The target is a DUF995 domain-containing protein from Hyphomicrobiales.

Target sequence: MAWLKPSILLAATVGTLAAGTASAQTMTSPEIRATLEGNSISNEDEIQYFNPDGTTIYQKGSKSVSGRWRIDGYKLCSDVSTDVRLLDSGGKGKVWQCHAVMGDRKRIAFLIEGHAYSWTVSEGKKVR

Starting minibinder: SKYLVEYDEKRKVMFLISQKTGRLQIFDTVTGTLLFSFDVGFFDPDKKKKDHDFSTKQRGDYFFIYDKKTGTLFQFNVDVLLNQ

Predicted complex (target, then binder):
């Protein structure tokens, strides 16, 4: 005899989602690693690969930049910028940027002041 | 434009989200300082800018945004948001 409404369960139960998984959450360190290590992220004109050895390759248009990445607490850090303005400066003086990550295994976003972009996660090395 | 407001009283912050733009702003309620802002609509990168239909809840260590149009639940750890 089911007397409870689904809406009551949603209000009282955090983290339980309906089938079809409509979720995006701030990621823990293990979740970021499981999502990104050995994998690539892409949007319309950018792609980045996160090598298990701590190196990374970022590409936008005809530009390709190699660098390093690490996880520092709940943040993903990379010394190749996801900010295209830094790449347009010729890559001079690589700068570590660290951001919290939000999403799931298929799509993520970095919590960056101002505008944010979502990235599709693809298994494996998808850079050229 | 319609706004939603939530408070985290323990951490003395206010969450303000615009239904028109999807911009989330987080203010220190003691100083009035804008601490962080973020565009919540990031999981729909190709959508036209249009009014959103969010609901919000702050509970414990989490801030939730439910997007009624897409059925997506965003769950933010508040300490993560504040340590940007």
């Amino acid at each position: 005899m089911a007397w409870l409404k689904p809406s009551i369960l949603l209000a009282a139960t955090v983290g339980t989602l309906a089938a079809g998984t409509a979720s995006a959450q701030t990621m823990t360190s293990p979740e970021i690693r499981a999502t990104l290590e050995g994998n690539s992220i892409s949007n319309e004109d950018e792609i980045q690969y996160f090598n298990p050895d701590g190196t990374t390759i970022y590409q936008k248009g005809s530009k390709s930049v190699s660098g390093r990445w690490r996880i520092d607490g709940y943040k993903l850090c990379s010394d190749v910028s996801t900010d295209v303005r830094l790449l347009d400066s010729g890559g001079k003086g690589k700068v570590w940027q660290c951001h919290a990550v939000m999403g799931d295994r298929k799509r993520i976003a970095f919590l960056i002041e101002g505008h944010a972009y979502s990235w599709t996660v693809s298994e494996g090395k998808k850079v050229r | 434009s319609k706004y939603l407001v939530e408070y985290d009283e323990k951490r003395k912050v206010m969450f303000l989200i615009s239904q028109k733009t999807g911009r989330l702003q987080i203010f220190d309620t003691v100083t009035g300082t804008l601490l962080f802002s973020f565009d919540v609509g990031f999981f729909d990168p190709d959508k036209k800018k249009k009014d959103h239909d969010f609901s919000t809840k702050q509970r414990g260590d989490y801030f939730f945004i439910y997007d009624k149009k897409t059925g997506t639940l965003f769950q933010f750890n508040v300490d993560v948001l504040l340590n940007q």

Structures and outcomes alike are computed rather than measured, with each effect judged by comparing how predicted interfaces score.

The first trial makes three substitutions in the binder: I17L, D44L and N77L. I17 has no steady target contact, D44 grazes target R107, and N77 makes a backbone hydrogen bond to target T26. The variant is predicted to bind worse. L77 keeps that bond, but the binder shifts and loses contacts with target I112 and E113. No single substitution can be blamed.

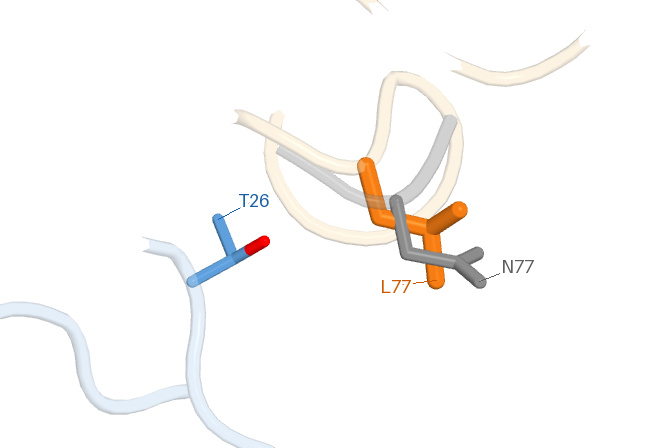
N77L beside target T26, with the old side chain gray, the new one orange and the target blue. These views use one predicted model apiece and draw its polar contacts as dashes; the description keeps to bonds found in a majority of the models.

Trial 2 tries F76L in the binder's strand 7, where the phenylalanine rests against target T26 and M102. Predicted binding is greatly reduced. Leucine keeps only M102, and the binder again slips from target I112 and E113. The ring probably helps steady this pose.

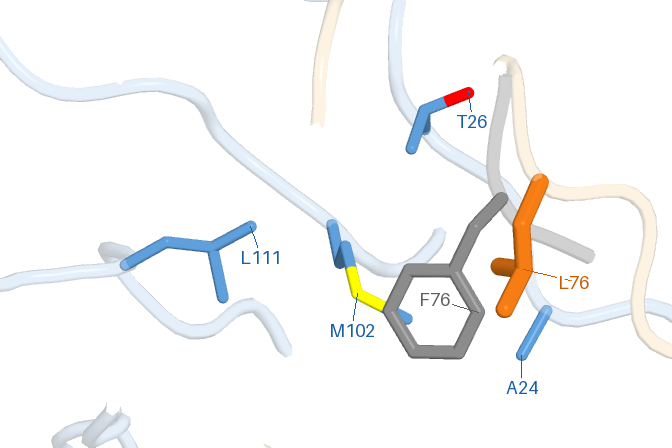
F76L among target A24, T26, M102 and L111.

Trial 3 combines S37T, F38A and Q75R. In strand 4, S37 hydrogen-bonds to target E113 and G114, and F38 lies against L111 and A116. Binder Q75 touches target Q25 and pairs with the backbone of A24 and T26. The combination is expected to enhance affinity and becomes the best design so far. R75 adds a hydrogen bond to target Q25, A38 meets target L111 and I112, and T37 trades its bonds for packing against target E113. Binder R23 gains a salt bridge to E113, and binder D39 bonds to the target backbone. Removing the ring may let strand 4 settle differently, though no substitution is tested alone.

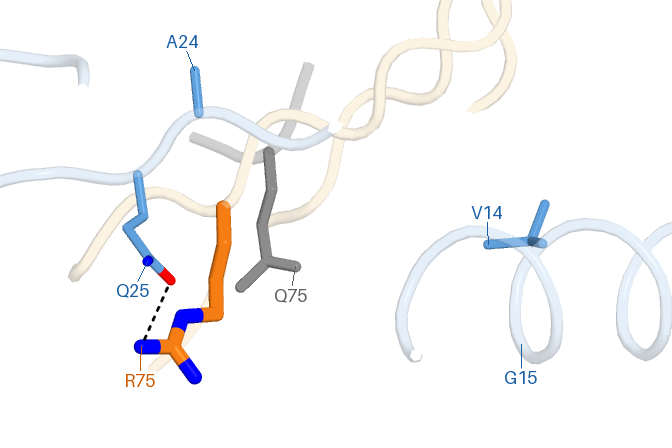
Q75R with target V14, G15, A24 and Q25.

Next comes L73F, at a binder residue whose backbone pairs with target A22 and A24. This design is predicted to bind far worse. It cannot be placed reliably on the target, perhaps because the ring crowds the paired strands.

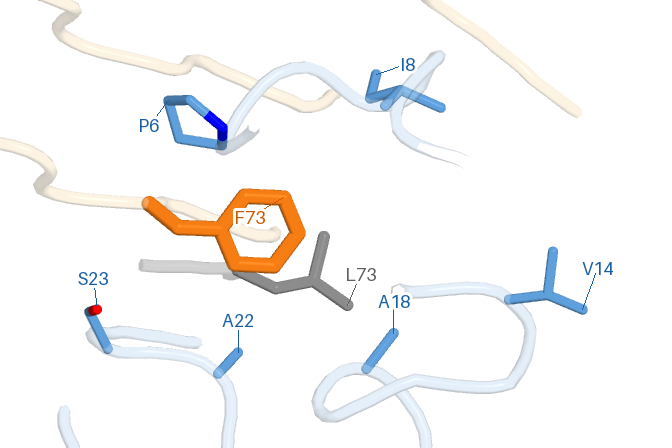
L73F near target A18, A22 and S23.

Trial 5 pairs A38M with S55A. A38 sits against target L111 and I112, while S55 makes no lasting contact. The pair is inferior by the score. Methionine still reaches L111, but the pose moves and binder R23 loses its salt bridge, suggesting that this arrangement has little room at position 38.

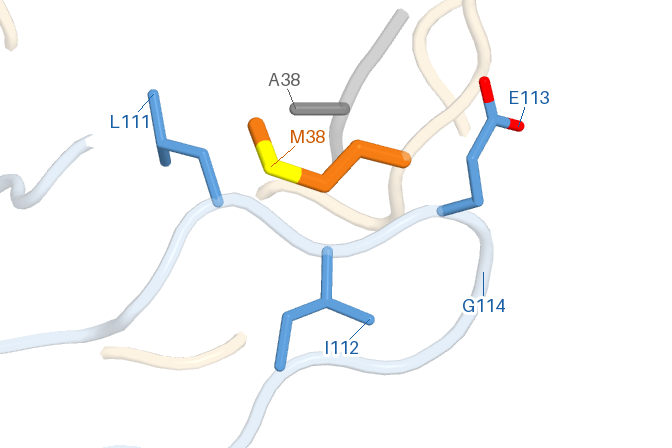
A38M beside target L111, I112, E113 and G114.

A38M returns in trial 6 with K47R and F76M. A38 touches target L111 and I112, K47 bonds to the backbone of target A116, and F76 contacts target T26, M102 and L111. Predicted binding is reduced. In a shifted pose, M38 moves to target M102 and A116, R47 disengages, and M76 loses L111. Bulk at position 38 may again contribute.

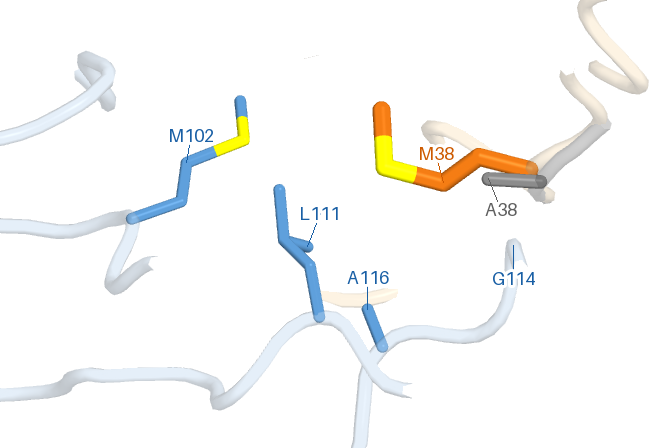
A38M near target M102, L111 and A116, with the old binder laid onto the new pose.

Trial 7 makes F43Q in a binder loop, where the ring nestles among target A24, R107, I108, A109 and S118. The substitution is expected to reduce affinity sharply. No dependable pose emerges, probably because a polar amide cannot replace the ring's broad nonpolar surface.

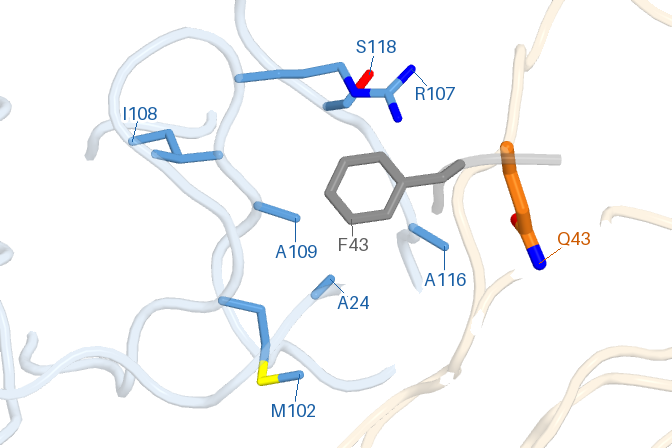
F43Q overlaid on the earlier pose, near target A24, R107, I108 and S118.

Trial 8 brings together T37I, F42Q and L73I. T37 touches target E113, F42 spans target M102, A109, L111, A116 and Y117, and L73 pairs with the target backbone. The result is far inferior by the score, and its placement is uncertain. Putting glutamine on a largely hydrophobic patch is one plausible cause.

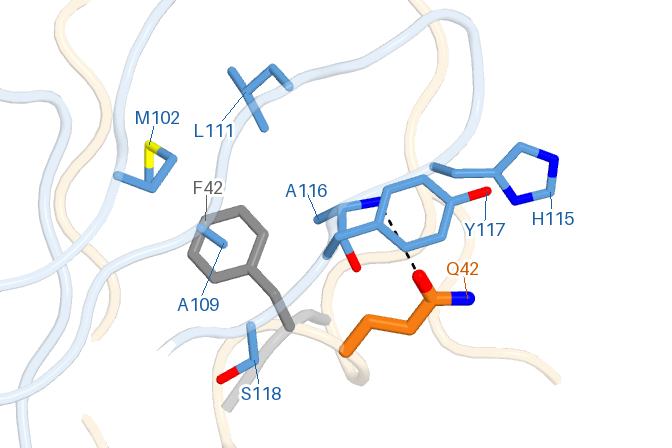
F42Q with target M102, A109, L111 and A116.

In trial 9, F42H and L73M alter that same ring and backbone-pairing residue, while L81Y replaces a helix residue that brushes target T26 and L111. Predicted binding falls steeply, leaving no trustworthy pose. Histidine may be too polar here, but the other substitutions could matter as much.

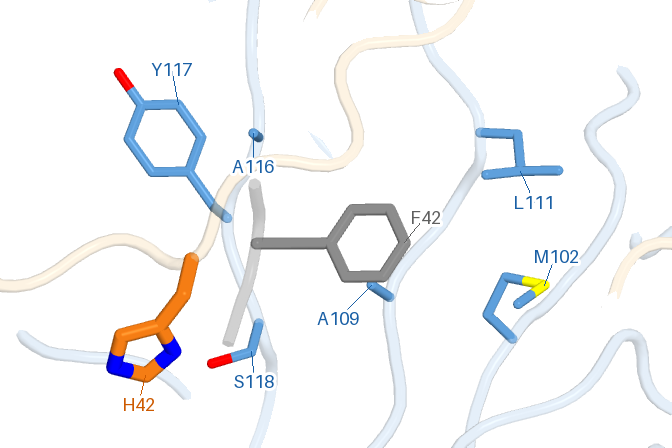
F42H overlaid on the earlier pose, near target M102, A109 and L111.

Trial 10, A38G, removes the binder methyl group that touches target L111 and I112. It is predicted to diminish binding greatly. Glycine only skims target G114, while binder R23 loses its salt bridge and binder D39 its bonds to the target backbone. Alanine likely supplies both a snug contact and a stiffer strand.

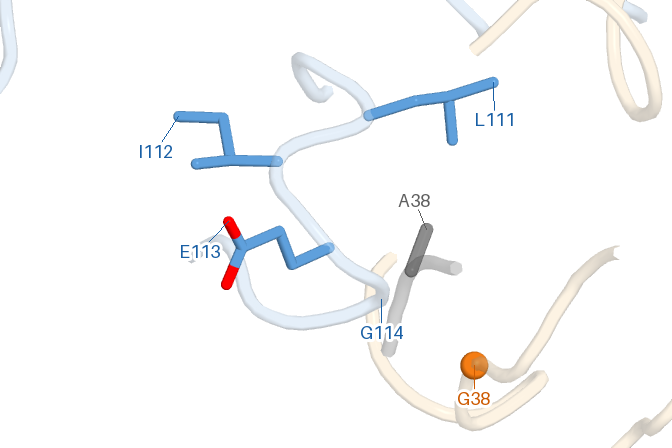
A38G beside target L111, I112 and G114.

Trial 11 changes both loop rings with F42T and F43Y. F42 covers the patch around target M102 and L111, and F43 the one around target A24 and R107. The variant is predicted to bind much worse and has no reliable pose. Threonine may cover too little surface, or tyrosine's hydroxyl may fit poorly.

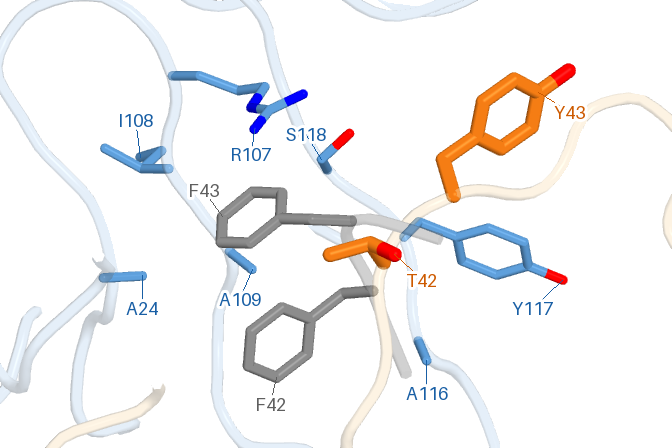
F42T and F43Y overlaid on the earlier pose, near target A24, R107 and A109.

R75P and F76M make up trial 12. R75 hydrogen-bonds to target A24, Q25 and T26, and F76 lies against target T26, M102 and L111. Expected affinity drops sharply, and the binder's position is unresolved. Proline lacks the backbone NH used in strand pairing, making it the likelier culprit.

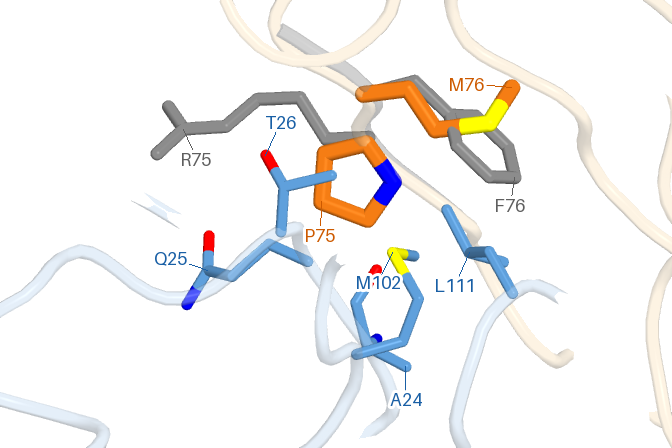
R75P and F76M overlaid on the earlier pose, along target A24, Q25 and T26.

Trial 13 tests R23Q and D39Y. R23 forms the salt bridge with target E113, and D39 bonds to the backbone of target I112 and G114. By the score, this pair is far inferior. Q23 loses touch with the target and Y39 merely leans on G114, so the missing polar links probably account for the decline.

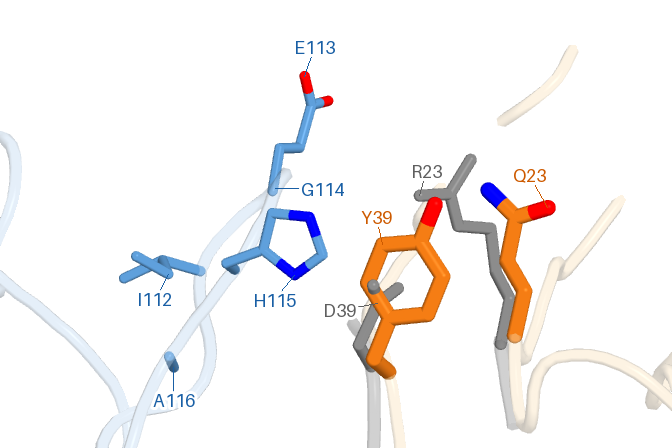
D39Y and R23Q with target I112, E113 and G114.

Trial 14 makes K69R, in a binder loop with no steady target contact. Predicted binding is improved, and this becomes the best design so far. R69 makes no steady contact either. Binder K47 now rests against target A116, but the contacts do not clearly explain the gain.

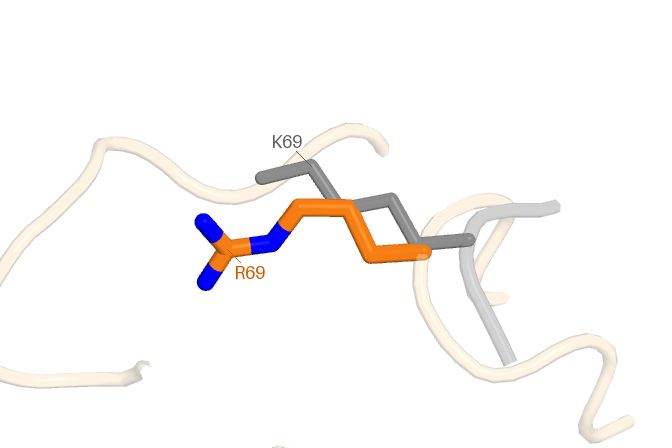
K69R, with no target residue close enough to draw.

Trial 15 couples F42Q with F74V. F42 contacts target M102, A109, L111 and A116, and F74 contacts target A24 and M102. Together they are predicted to diminish binding severely. No convincing pose remains, plausibly because so much hydrophobic cover around M102 is gone.

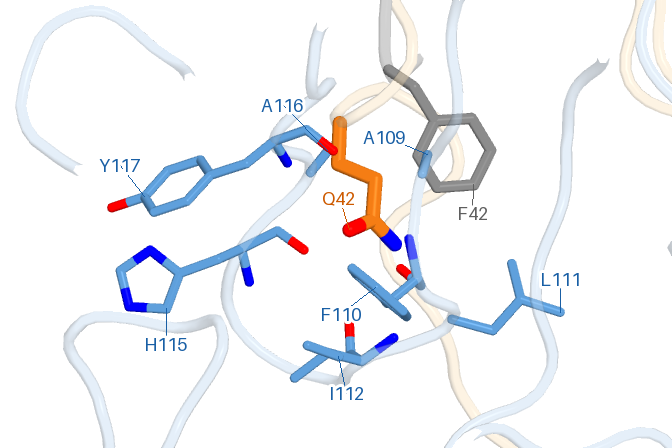
F42Q overlaid on the earlier pose, near target A109, L111 and A116.

Trial 16 introduces R23V, F43L and V80S. R23 pairs with target E113, F43 touches target A24, R107 and S118, and V80 meets target T26 and Y74. The design is predicted to bind far worse and cannot be positioned with confidence. Losing the charge, the ring or the nonpolar helix contact could each contribute.

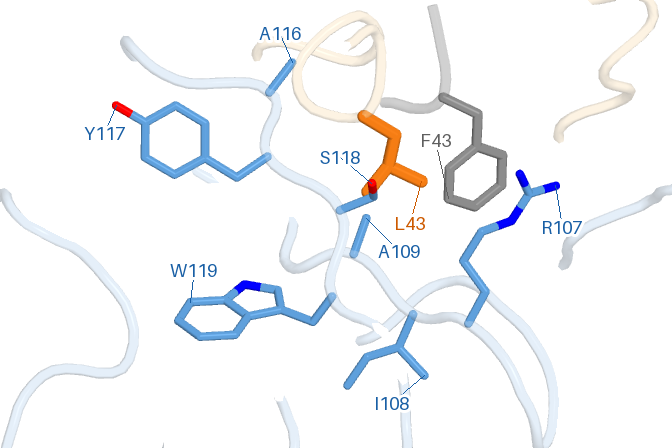
F43L overlaid on the earlier pose, near target R107, I108 and S118.

Trial 17 revisits F76L, with the ring now touching target T26, M102 and L111. The substitution is expected to reduce affinity. Leucine retains T26 and M102 but seems too short to reach L111.

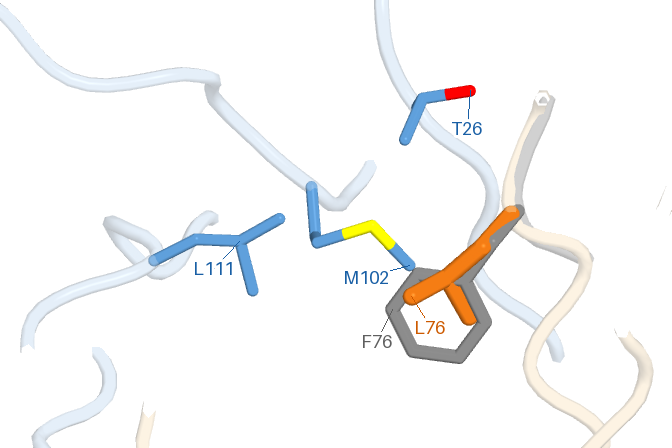
F76L with target T26, M102 and L111.

Trial 18 replaces the same ring through F76L and adds D44L, at a loop position currently without steady target contact. This pair is predicted to boost binding and becomes the best design so far. The pose shifts: L76 lies against target Q25 and T26, L44 grazes target R107, and T37 pairs with the backbone of target G114, while binder R23 gives up its salt bridge. Since F76L alone is unfavorable, D44L appears to make the difference in this background, although its faint contact does not explain how.

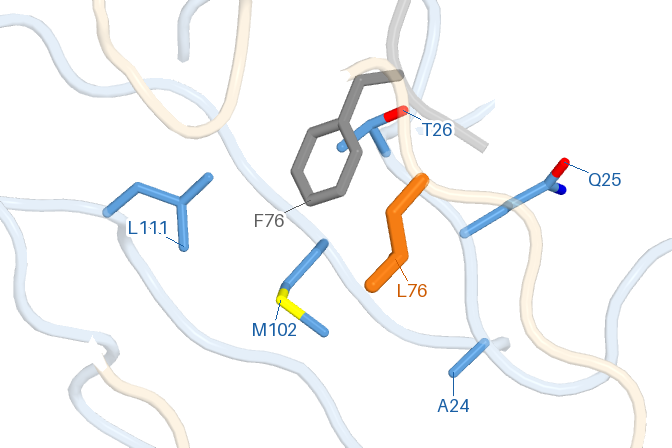
F76L with target A24, Q25, T26, M102 and L111.

Trial 19 applies L35I, V80P and L81E. L35 brushes target G114, while V80 and L81 in the binder's helix rest on target T26, with V80 also reaching target Y74. Predicted binding is much reduced, with no credible pose. Proline may distort the helix, and glutamate puts a charge where a nonpolar side chain sat.

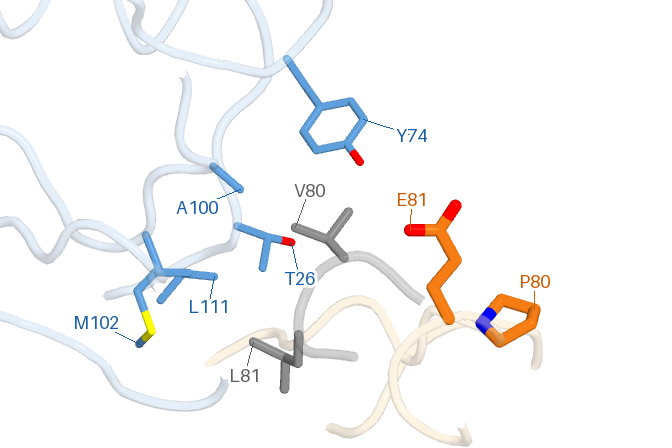
V80P and L81E overlaid on the earlier pose, near target T26 and Y74.

The best design overall comes from trial 18 and carries S37T, F38A, D44L, K69R, Q75R and F76L. It is predicted to bind far better than the start, with a confidently modelled interface.

Final sequence: SKYLVEYDEKRKVMFLISQKTGRLQIFDTVTGTLLFTADVGFFLPDKKKKDHDFSTKQRGDYFFIYDKRTGTLFRLNVDVLLNQ

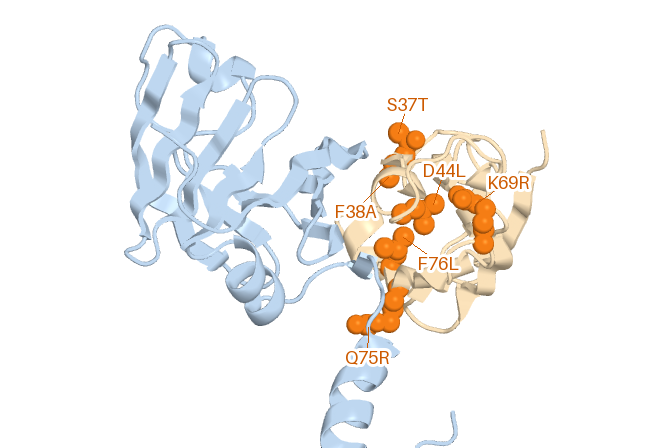
The final complex, with the target pale blue, the binder pale orange and side chains that differ from the start as orange spheres.

The predictions favor a binder that pairs its backbone with two stretches of this target. Binder L73, R75 and N77 run along target A24 to T26, with the arginine also bonding to Q25, while binder T37 pairs with target G114 and A116. Phenylalanines are favored at binder positions 42 and 43, which end up against target R107, S118 and W119 and the patch around A24, M102 and I108. Nonpolar binder residues F36, F74, V80 and L81 add further packing.

Alanine fares best among the residues tried at binder position 38. Position 76 depends on context: phenylalanine beats leucine as a lone change, yet leucine succeeds alongside D44L. Likewise, the salt bridge to target E113 appears useful in one pose and dispensable in another. The predictions argue against glycine or methionine at binder position 38, phenylalanine at 73 and glutamine at 43. On the weaker evidence of combined substitutions, they also disfavor polar residues at 42 and proline in the pairing strand or the helix.